Designing an antibody Fv against a group-specific protein from Bacillales

Our target is a group-specific protein from Bacillales: MGNIYSAQNIAAYFIYELNEQRVFINSEALQHLLAKVEMDWKSRFGHSAFSENVSSLTTSKYAVKEVYEAYKECGECHLQIPAKEWHLEYGKFQLVHRPYGVPAFTADEQMLINNIIAKYREVILKKVS

Our starting antibody Fv, numbered sequentially along each chain, is: VH: QVELVQSGAEVKKPGESLKISCKGSGYYFKYFPIGWVRQAPGKGLEWMGEIGPLRSRIEYSPSFQGQVTISADKSISTAYLQWSSLKASDTAMYYCARIDLSYNAFAYWGQGTLVTVSS VL: DIALTQPASVSGSPGQSITISCTGTSSDVLSRNYMSWYQQHPGKAPKLMIYEVSKRPSGVSNRFSGSKSGNTASLTISGLQAEDEADYYCSSYAYNTRETVFGGGTKLTVL

Structure prediction before any mutation:
Amino acid sequence: MGNIYSAQNIAAYFIYELNEQRVFINSEALQHLLAKVEMDWKSRFGHSAFSENVSSLTTSKYAVKEVYEAYKECGECHLQIPAKEWHLEYGKFQLVHRPYGVPAFTADEQMLINNIIAKYREVILKKVS
Amino acid sequence: QVELVQSGAEVKKPGESLKISCKGSGYYFKYFPIGWVRQAPGKGLEWMGEIGPLRSRIEYSPSFQGQVTISADKSISTAYLQWSSLKASDTAMYYCARIDLSYNAFAYWGQGTLVTVSS
Amino acid sequence: DIALTQPASVSGSPGQSITISCTGTSSDVLSRNYMSWYQQHPGKAPKLMIYEVSKRPSGVSNRFSGSKSGNTASLTISGLQAEDEADYYCSSYAYNTRETVFGGGTKLTVL
């Protein structure tokens, strides 16, 4: 149980969801959330959620290198929309540059992600005060 | 170039229905919340509610809950504000505004839609 | 139950500095540092002047500044000019109730 997704799509989910809740998220926070996904997914489902390699969570400044590289230029700034991907539009045979989409999580996966978001939201609301 | 263009002014009678629109362009519409702000003649700004178009997450001000319907059609980059039965007290200017979450503020505003409700 | 209270009007002479206050009734407003200020000229849509208490969007004059102390945010306009005559609104976001709140507005008159 538990599917495997691109970390870019899971990152996009966090960005979209936290923006709809009007909660701050920057590049560092995004990596913290991905680290929480790695830990909780392994605990719940027995494997990583990510198709990408996961860095050492105790020695690396990022959980997933590909996501770190995609958002590092934003620095400490709030992430408004996800990084863009090149996507082949088969009907037109053209590459288009569009933000990463969100995963279609199963109910169990969604519950796990929702718990991570709820805990993060509580932390952020305390820090802003 | 971010732009919000609202539907034109409306003159209606009490009891009639109305749906006004706000079309966004120059950005990825479905990823940014749109708020609706009312301004009665000679009065201040009142937040009515907002919609996140991606998953149609809607928040209403308690003062407007049940009085209006907020919706969006992300396929045509348009948000809507809708009454099933207008009252004379609904006479006001209505603005849509895009929430810029980097600022947590309304950075982009439509030009406004004047709604006049009179017998 | 969140409200923002502003004076109904303030006035000043060209070249002076004036301050418009905005006082919240809830610690949720104060604890978030998401105060913003809008300028509205007659017949026009509001324009964002200040966000996050004290930051200016690109294109807004540095004569406009914002601050917060306790339950009160302040907009200060230095070097007052005739074009500053407008209505000014403060706004904040209440995270617990997910509501945006506007102050009642302040009419600035330049004499």

The structures here are computed rather than measured, so take every effect on binding as a prediction.

We begin with heavy P33->L in CDR-H1, where the proline only grazes target N19. Swapped into the starting antibody, this replacement greatly boosts predicted binding, and the design becomes the current lead. The leucine rests against target E20 and R22, and nearby heavy Y31 gains contacts with target Q80 and I81. The longer side chain probably fills space that proline leaves empty.

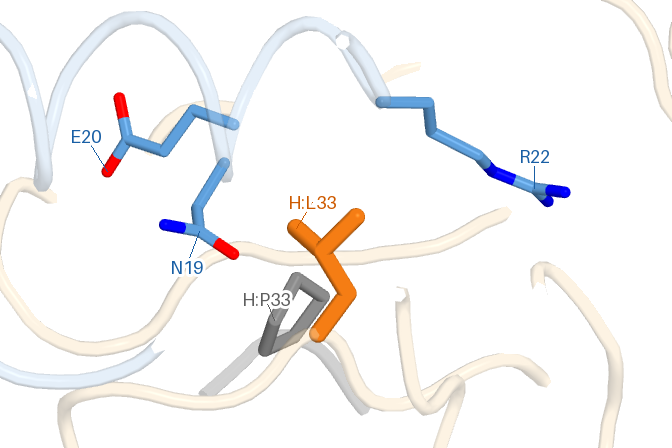
Heavy P33->L, with the old side chain gray, the new one orange, and target N19, E20 and R22 blue. Only one of the repeated predictions is pictured each time, with dashes for its possible hydrogen bonds; some don't hold up in repeat predictions, and the text doesn't count them.

Next comes heavy Y31->L/light S31->N. The tyrosine touches target Y16, I81 and P99, and its backbone hydrogen-bonds to Q80; the serine skims target V128 and S129. For this pair, binding is expected to fall, so we keep the current lead. The asparagine meets V128, and the leucine keeps the tyrosine's packing partners but loses the Q80 bond. That loss may matter, though we cannot separate the two replacements.

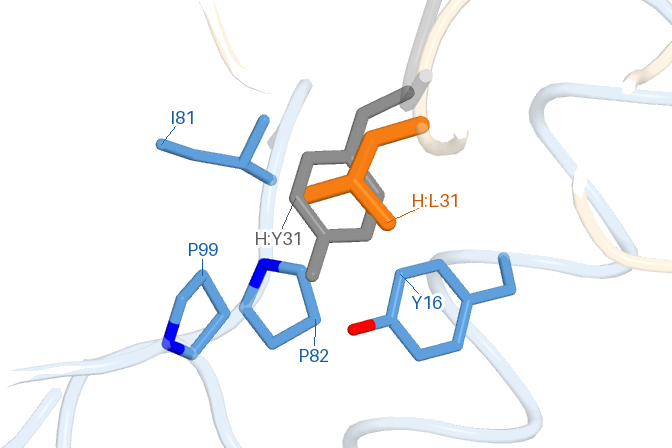
Heavy Y31->L beside target Y16, I81, P82 and P99.

Now take light R32->Y in CDR-L1, where the arginine lies against target L125 and hydrogen-bonds to its backbone. With tyrosine introduced, predicted affinity holds about steady, and the current lead stays. The ring only brushes target V128, which suggests that the arginine's contacts are dispensable.

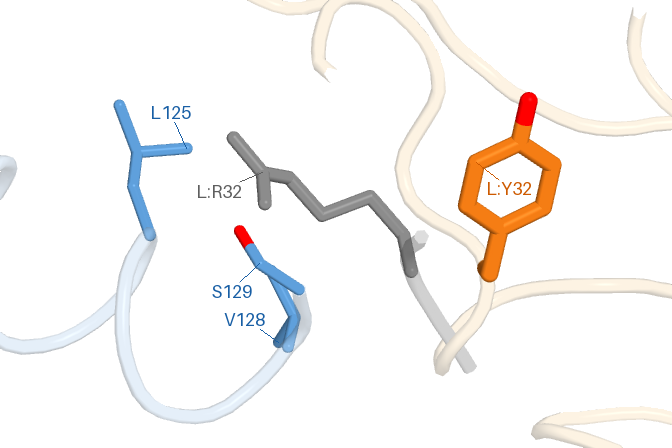
Light R32->Y near target L125, V128 and S129.

In CDR-L3, light Y93->D puts an acid in place of a ring that leans on target R22. In its presence, modelled binding appears diminished, and we keep the tyrosine. The aspartate does form a salt bridge with R22, but neighbouring light Y95 loses its hold on that arginine. The charge pair apparently cannot repay the lost aromatic packing.

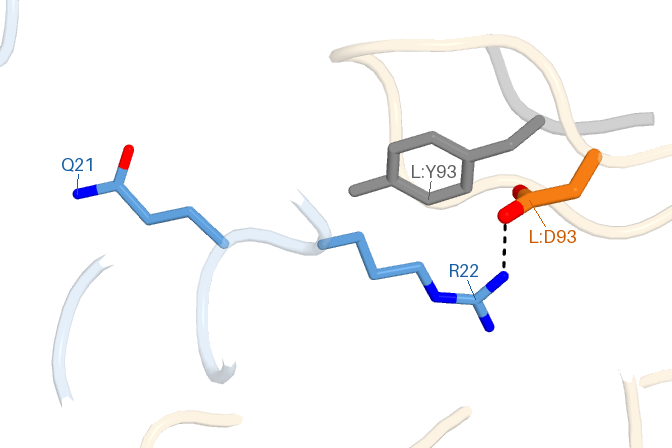
Light Y93->D with target Q21 and R22.

Staying with target R22, heavy E50->A/light Y93->Q changes both the glutamate that forms a salt bridge with it and that same tyrosine. Placed in the current lead, the pair severely impairs predicted binding and is dropped. No reliable bound arrangement emerges, so we have no new contacts to inspect. Removing both partners may leave R22 poorly supported.

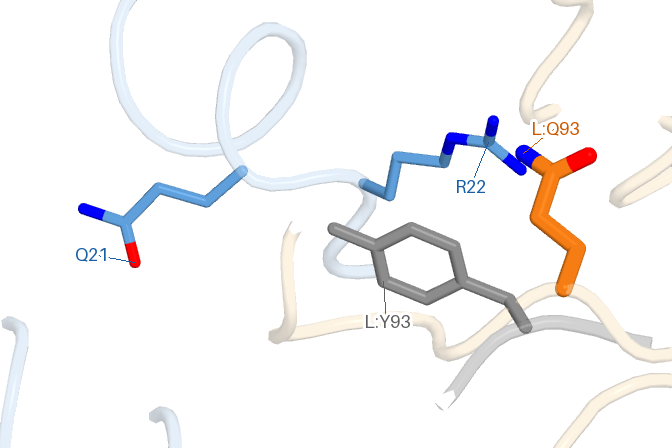
Light Y93->Q laid onto the earlier design's pose, with target Q21 and R22.

We move to CDR-H2 for heavy R55->Y/R57->H. Both arginines form salt bridges with target E17; the first also pairs with target E20, which the second touches. Here we expect binding to fall, according to the calculation, so the arginines stay. The tyrosine spreads over target Y13, Y16, E17 and E20, and the histidine hydrogen-bonds to E17. But the salt bridges are gone, and light Y95 lets go of target R22. This acidic stretch of helix probably prefers a positive partner.

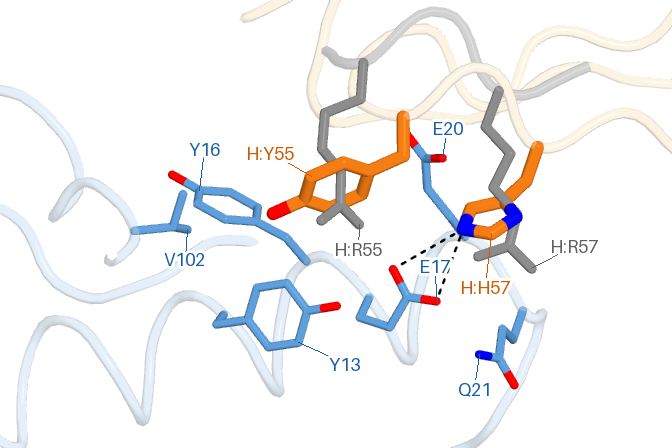
Heavy R55->Y/R57->H with target Y13, Y16, E17, E20, Q21 and V102.

Light Y34->M replaces a CDR-L1 ring that sits against target V128. With methionine there, computed affinity is essentially unchanged, and we stay with the current lead. The methionine finds no lasting contact, so the touch on V128 seems to contribute little.

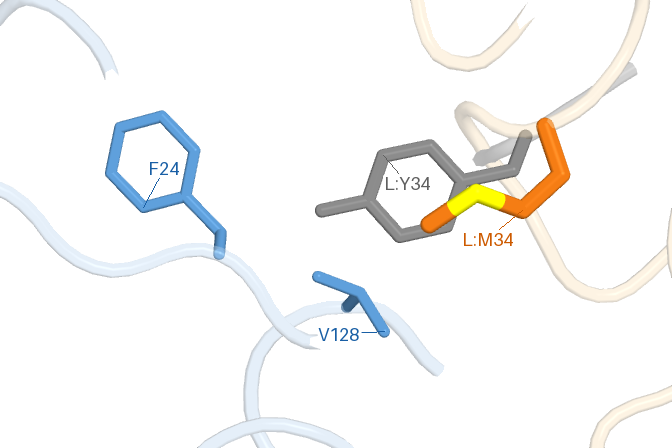
Light Y34->M near target F24 and V128.

What about light Y93->K, at the ring beside target R22? With lysine present, predicted binding appears sharply diminished, and we set the design aside. The complex is too uncertain to read contacts from. Repulsion from R22 is plausible, but aspartate also does worse here, so losing the ring may be the common problem.

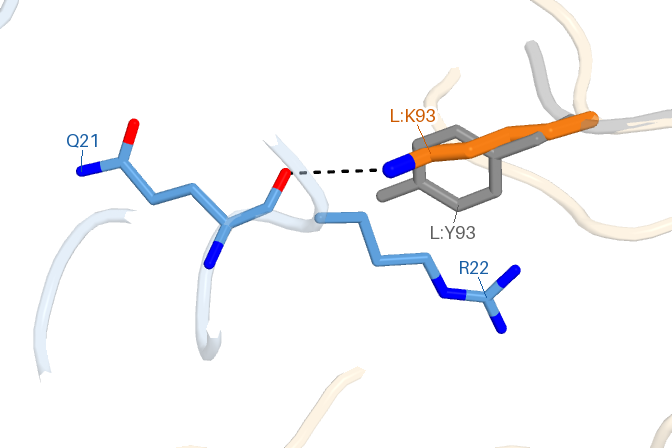
Light Y93->K with target Q21 and R22.

Heavy Y31->I changes, on its own, the tyrosine that contacts target Y16, Q80, I81 and P99. Swapped into the current lead, it impairs modelled binding and is not kept. Isoleucine reaches Y16, Q80 and I81, but loses P99 and the backbone hydrogen bond, while heavy Y28 separates from target K84. A compact, branched side chain seems a poor substitute for the broad ring.

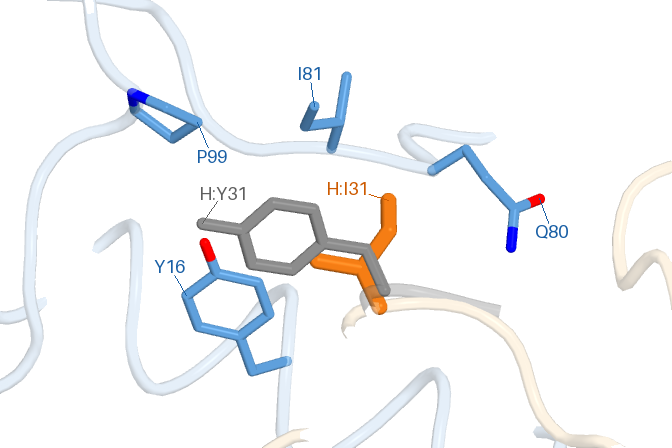
Heavy Y31->I among target Y16, Q80, I81 and P99.

In CDR-H3, heavy L101->G removes a side chain that lies against target R22 and H78. For this replacement, binding is expected to rise substantially, and the design becomes the current lead. The glycine backbone hydrogen-bonds to target Q80, restoring a bond seen in the starting antibody, and heavy N104 now touches and hydrogen-bonds to R22. The loop probably settles more favorably without leucine, which need not mean that the position must be small.

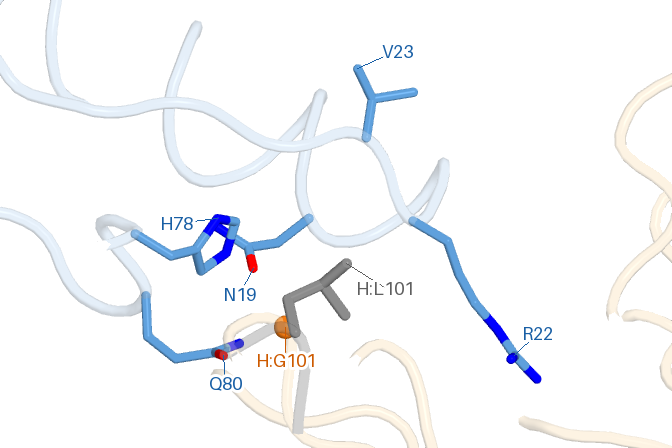
Heavy L101->G with target N19, R22, V23, H78 and Q80.

On this background we try heavy Y31->K. The tyrosine now covers target I81, P82 and P99, with its backbone still bonded to Q80. With lysine introduced, predicted affinity falls steeply, so tyrosine stays. We get no trustworthy complex to explain this, but a flexible, charged side chain is probably ill suited to such a nonpolar patch.

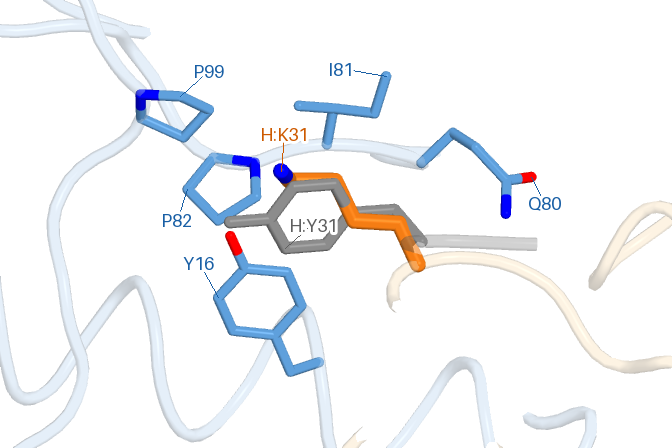
Heavy Y31->K with target Y16, Q80, I81, P82 and P99.

Now consider heavy E50->Q/G101->Y, which changes the glutamate paired with target R22 and the glycine bonded to target Q80. In the presence of both, modelled binding appears enhanced, and this becomes the current lead. The glutamine makes no stable contact with the target. The tyrosine keeps the backbone bond and lies against target N19 and Q80, while heavy D100 and S102 gain hydrogen bonds to Q80. That network may outweigh the lost salt bridge, although neither replacement can be credited alone.

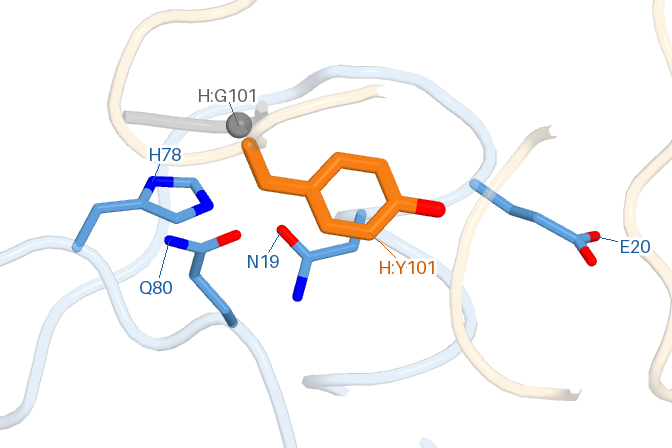
Heavy G101->Y with target N19, E20, H78 and Q80.

Heavy L33->E puts an acid where leucine rests on target R22. Brought into the current lead, it greatly impairs predicted binding, and we keep leucine. The glutamate hardly reaches target N19, E20 or R22 and forms no salt bridge, and heavy Y101 and N104 lose packing. The site probably favors a nonpolar group, and target E20 may repel the added charge.

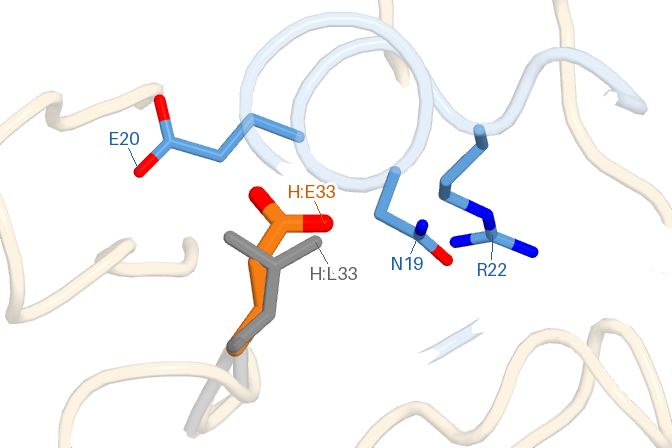
Heavy L33->E beside target N19, E20 and R22.

Heavy Y28->Q replaces a CDR-H1 ring that spans target I81, K84 and P99 and hydrogen-bonds to the backbone of target H97. For this design, binding is predicted to fall, and the current lead stands. Glutamine retains only the P99 contact, presumably because it lacks the ring's reach and flat surface.

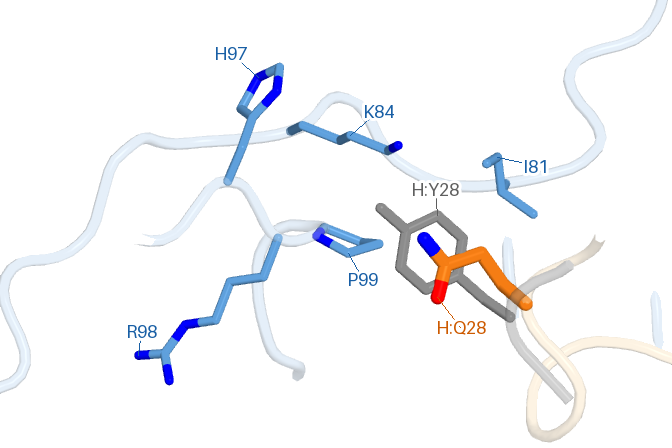
Heavy Y28->Q with target I81, K84, H97, R98 and P99.

We turn to heavy S102->N/light Y95->F. The serine hydrogen-bonds to target Q80; the tyrosine touches target R22 and L125, bonds to the R22 backbone, and uses its own backbone to bond to target R121. With the pair introduced, computed affinity falls, and neither is kept. Asparagine still touches Q80, and phenylalanine R22 and L125, but those hydrogen bonds vanish, as does the one from heavy D100 to Q80. Lost polar contacts are the likely cost, though we cannot apportion it.

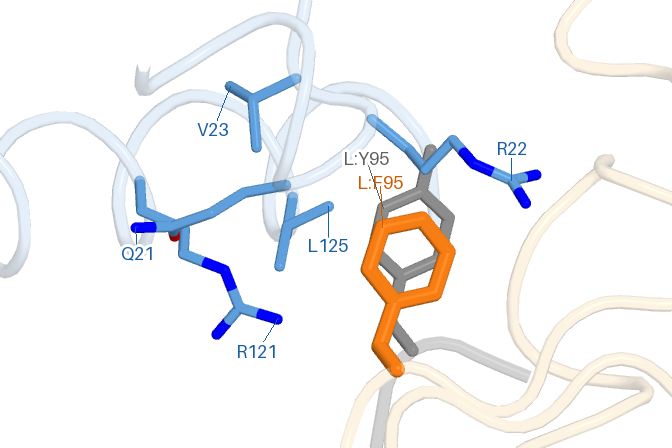
Light Y95->F with target Q21, R22, V23, R121 and L125.

Our best design overall, then, carries heavy P33->L/E50->Q/L101->Y. Its interface is modelled with confidence, and it is predicted to bind far better than the starting antibody. Here is its sequence: VH: QVELVQSGAEVKKPGESLKISCKGSGYYFKYFLIGWVRQAPGKGLEWMGQIGPLRSRIEYSPSFQGQVTISADKSISTAYLQWSSLKASDTAMYYCARIDYSYNAFAYWGQGTLVTVSS VL: DIALTQPASVSGSPGQSITISCTGTSSDVLSRNYMSWYQQHPGKAPKLMIYEVSKRPSGVSNRFSGSKSGNTASLTISGLQAEDEADYYCSSYAYNTRETVFGGGTKLTVL

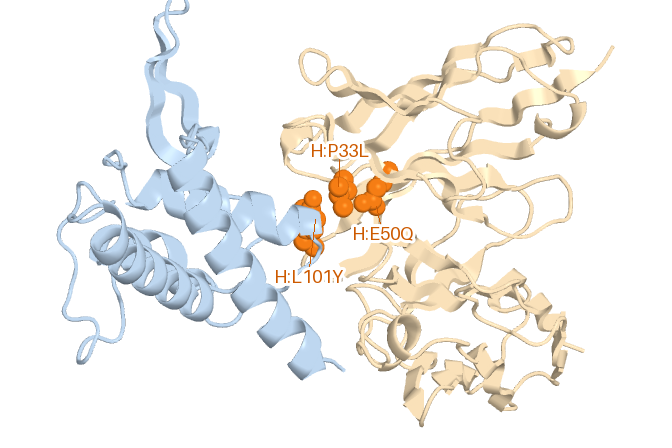
The final complex, target pale blue and binder pale orange, with the side chains of heavy P33->L/E50->Q/L101->Y as orange spheres.

So what does this target want? The predictions favor surrounding target R22 with nonpolar and aromatic side chains, from heavy L33 and I99 and light Y93 and Y95, supported by hydrogen bonds from heavy N104 and light Y95 and T100. A salt bridge to R22 appears optional. At target Q80, they favor hydrogen bonds from heavy D100, S102 and the backbone at heavy 101, where designs with glycine or tyrosine outperform those with leucine.

They also favor tyrosines at heavy 28 and 31 over the patch around target I81 and P99, and keeping the CDR-H2 arginines, with heavy R57 facing target E17 and E20. Light 32 and 34 look more tolerant. What the predictions tell us to avoid is trading the central rings or heavy L33 for charged or polar side chains, even where a charge pair looks inviting, and giving up hydrogen bonds around target Q80 and R22 for packing alone.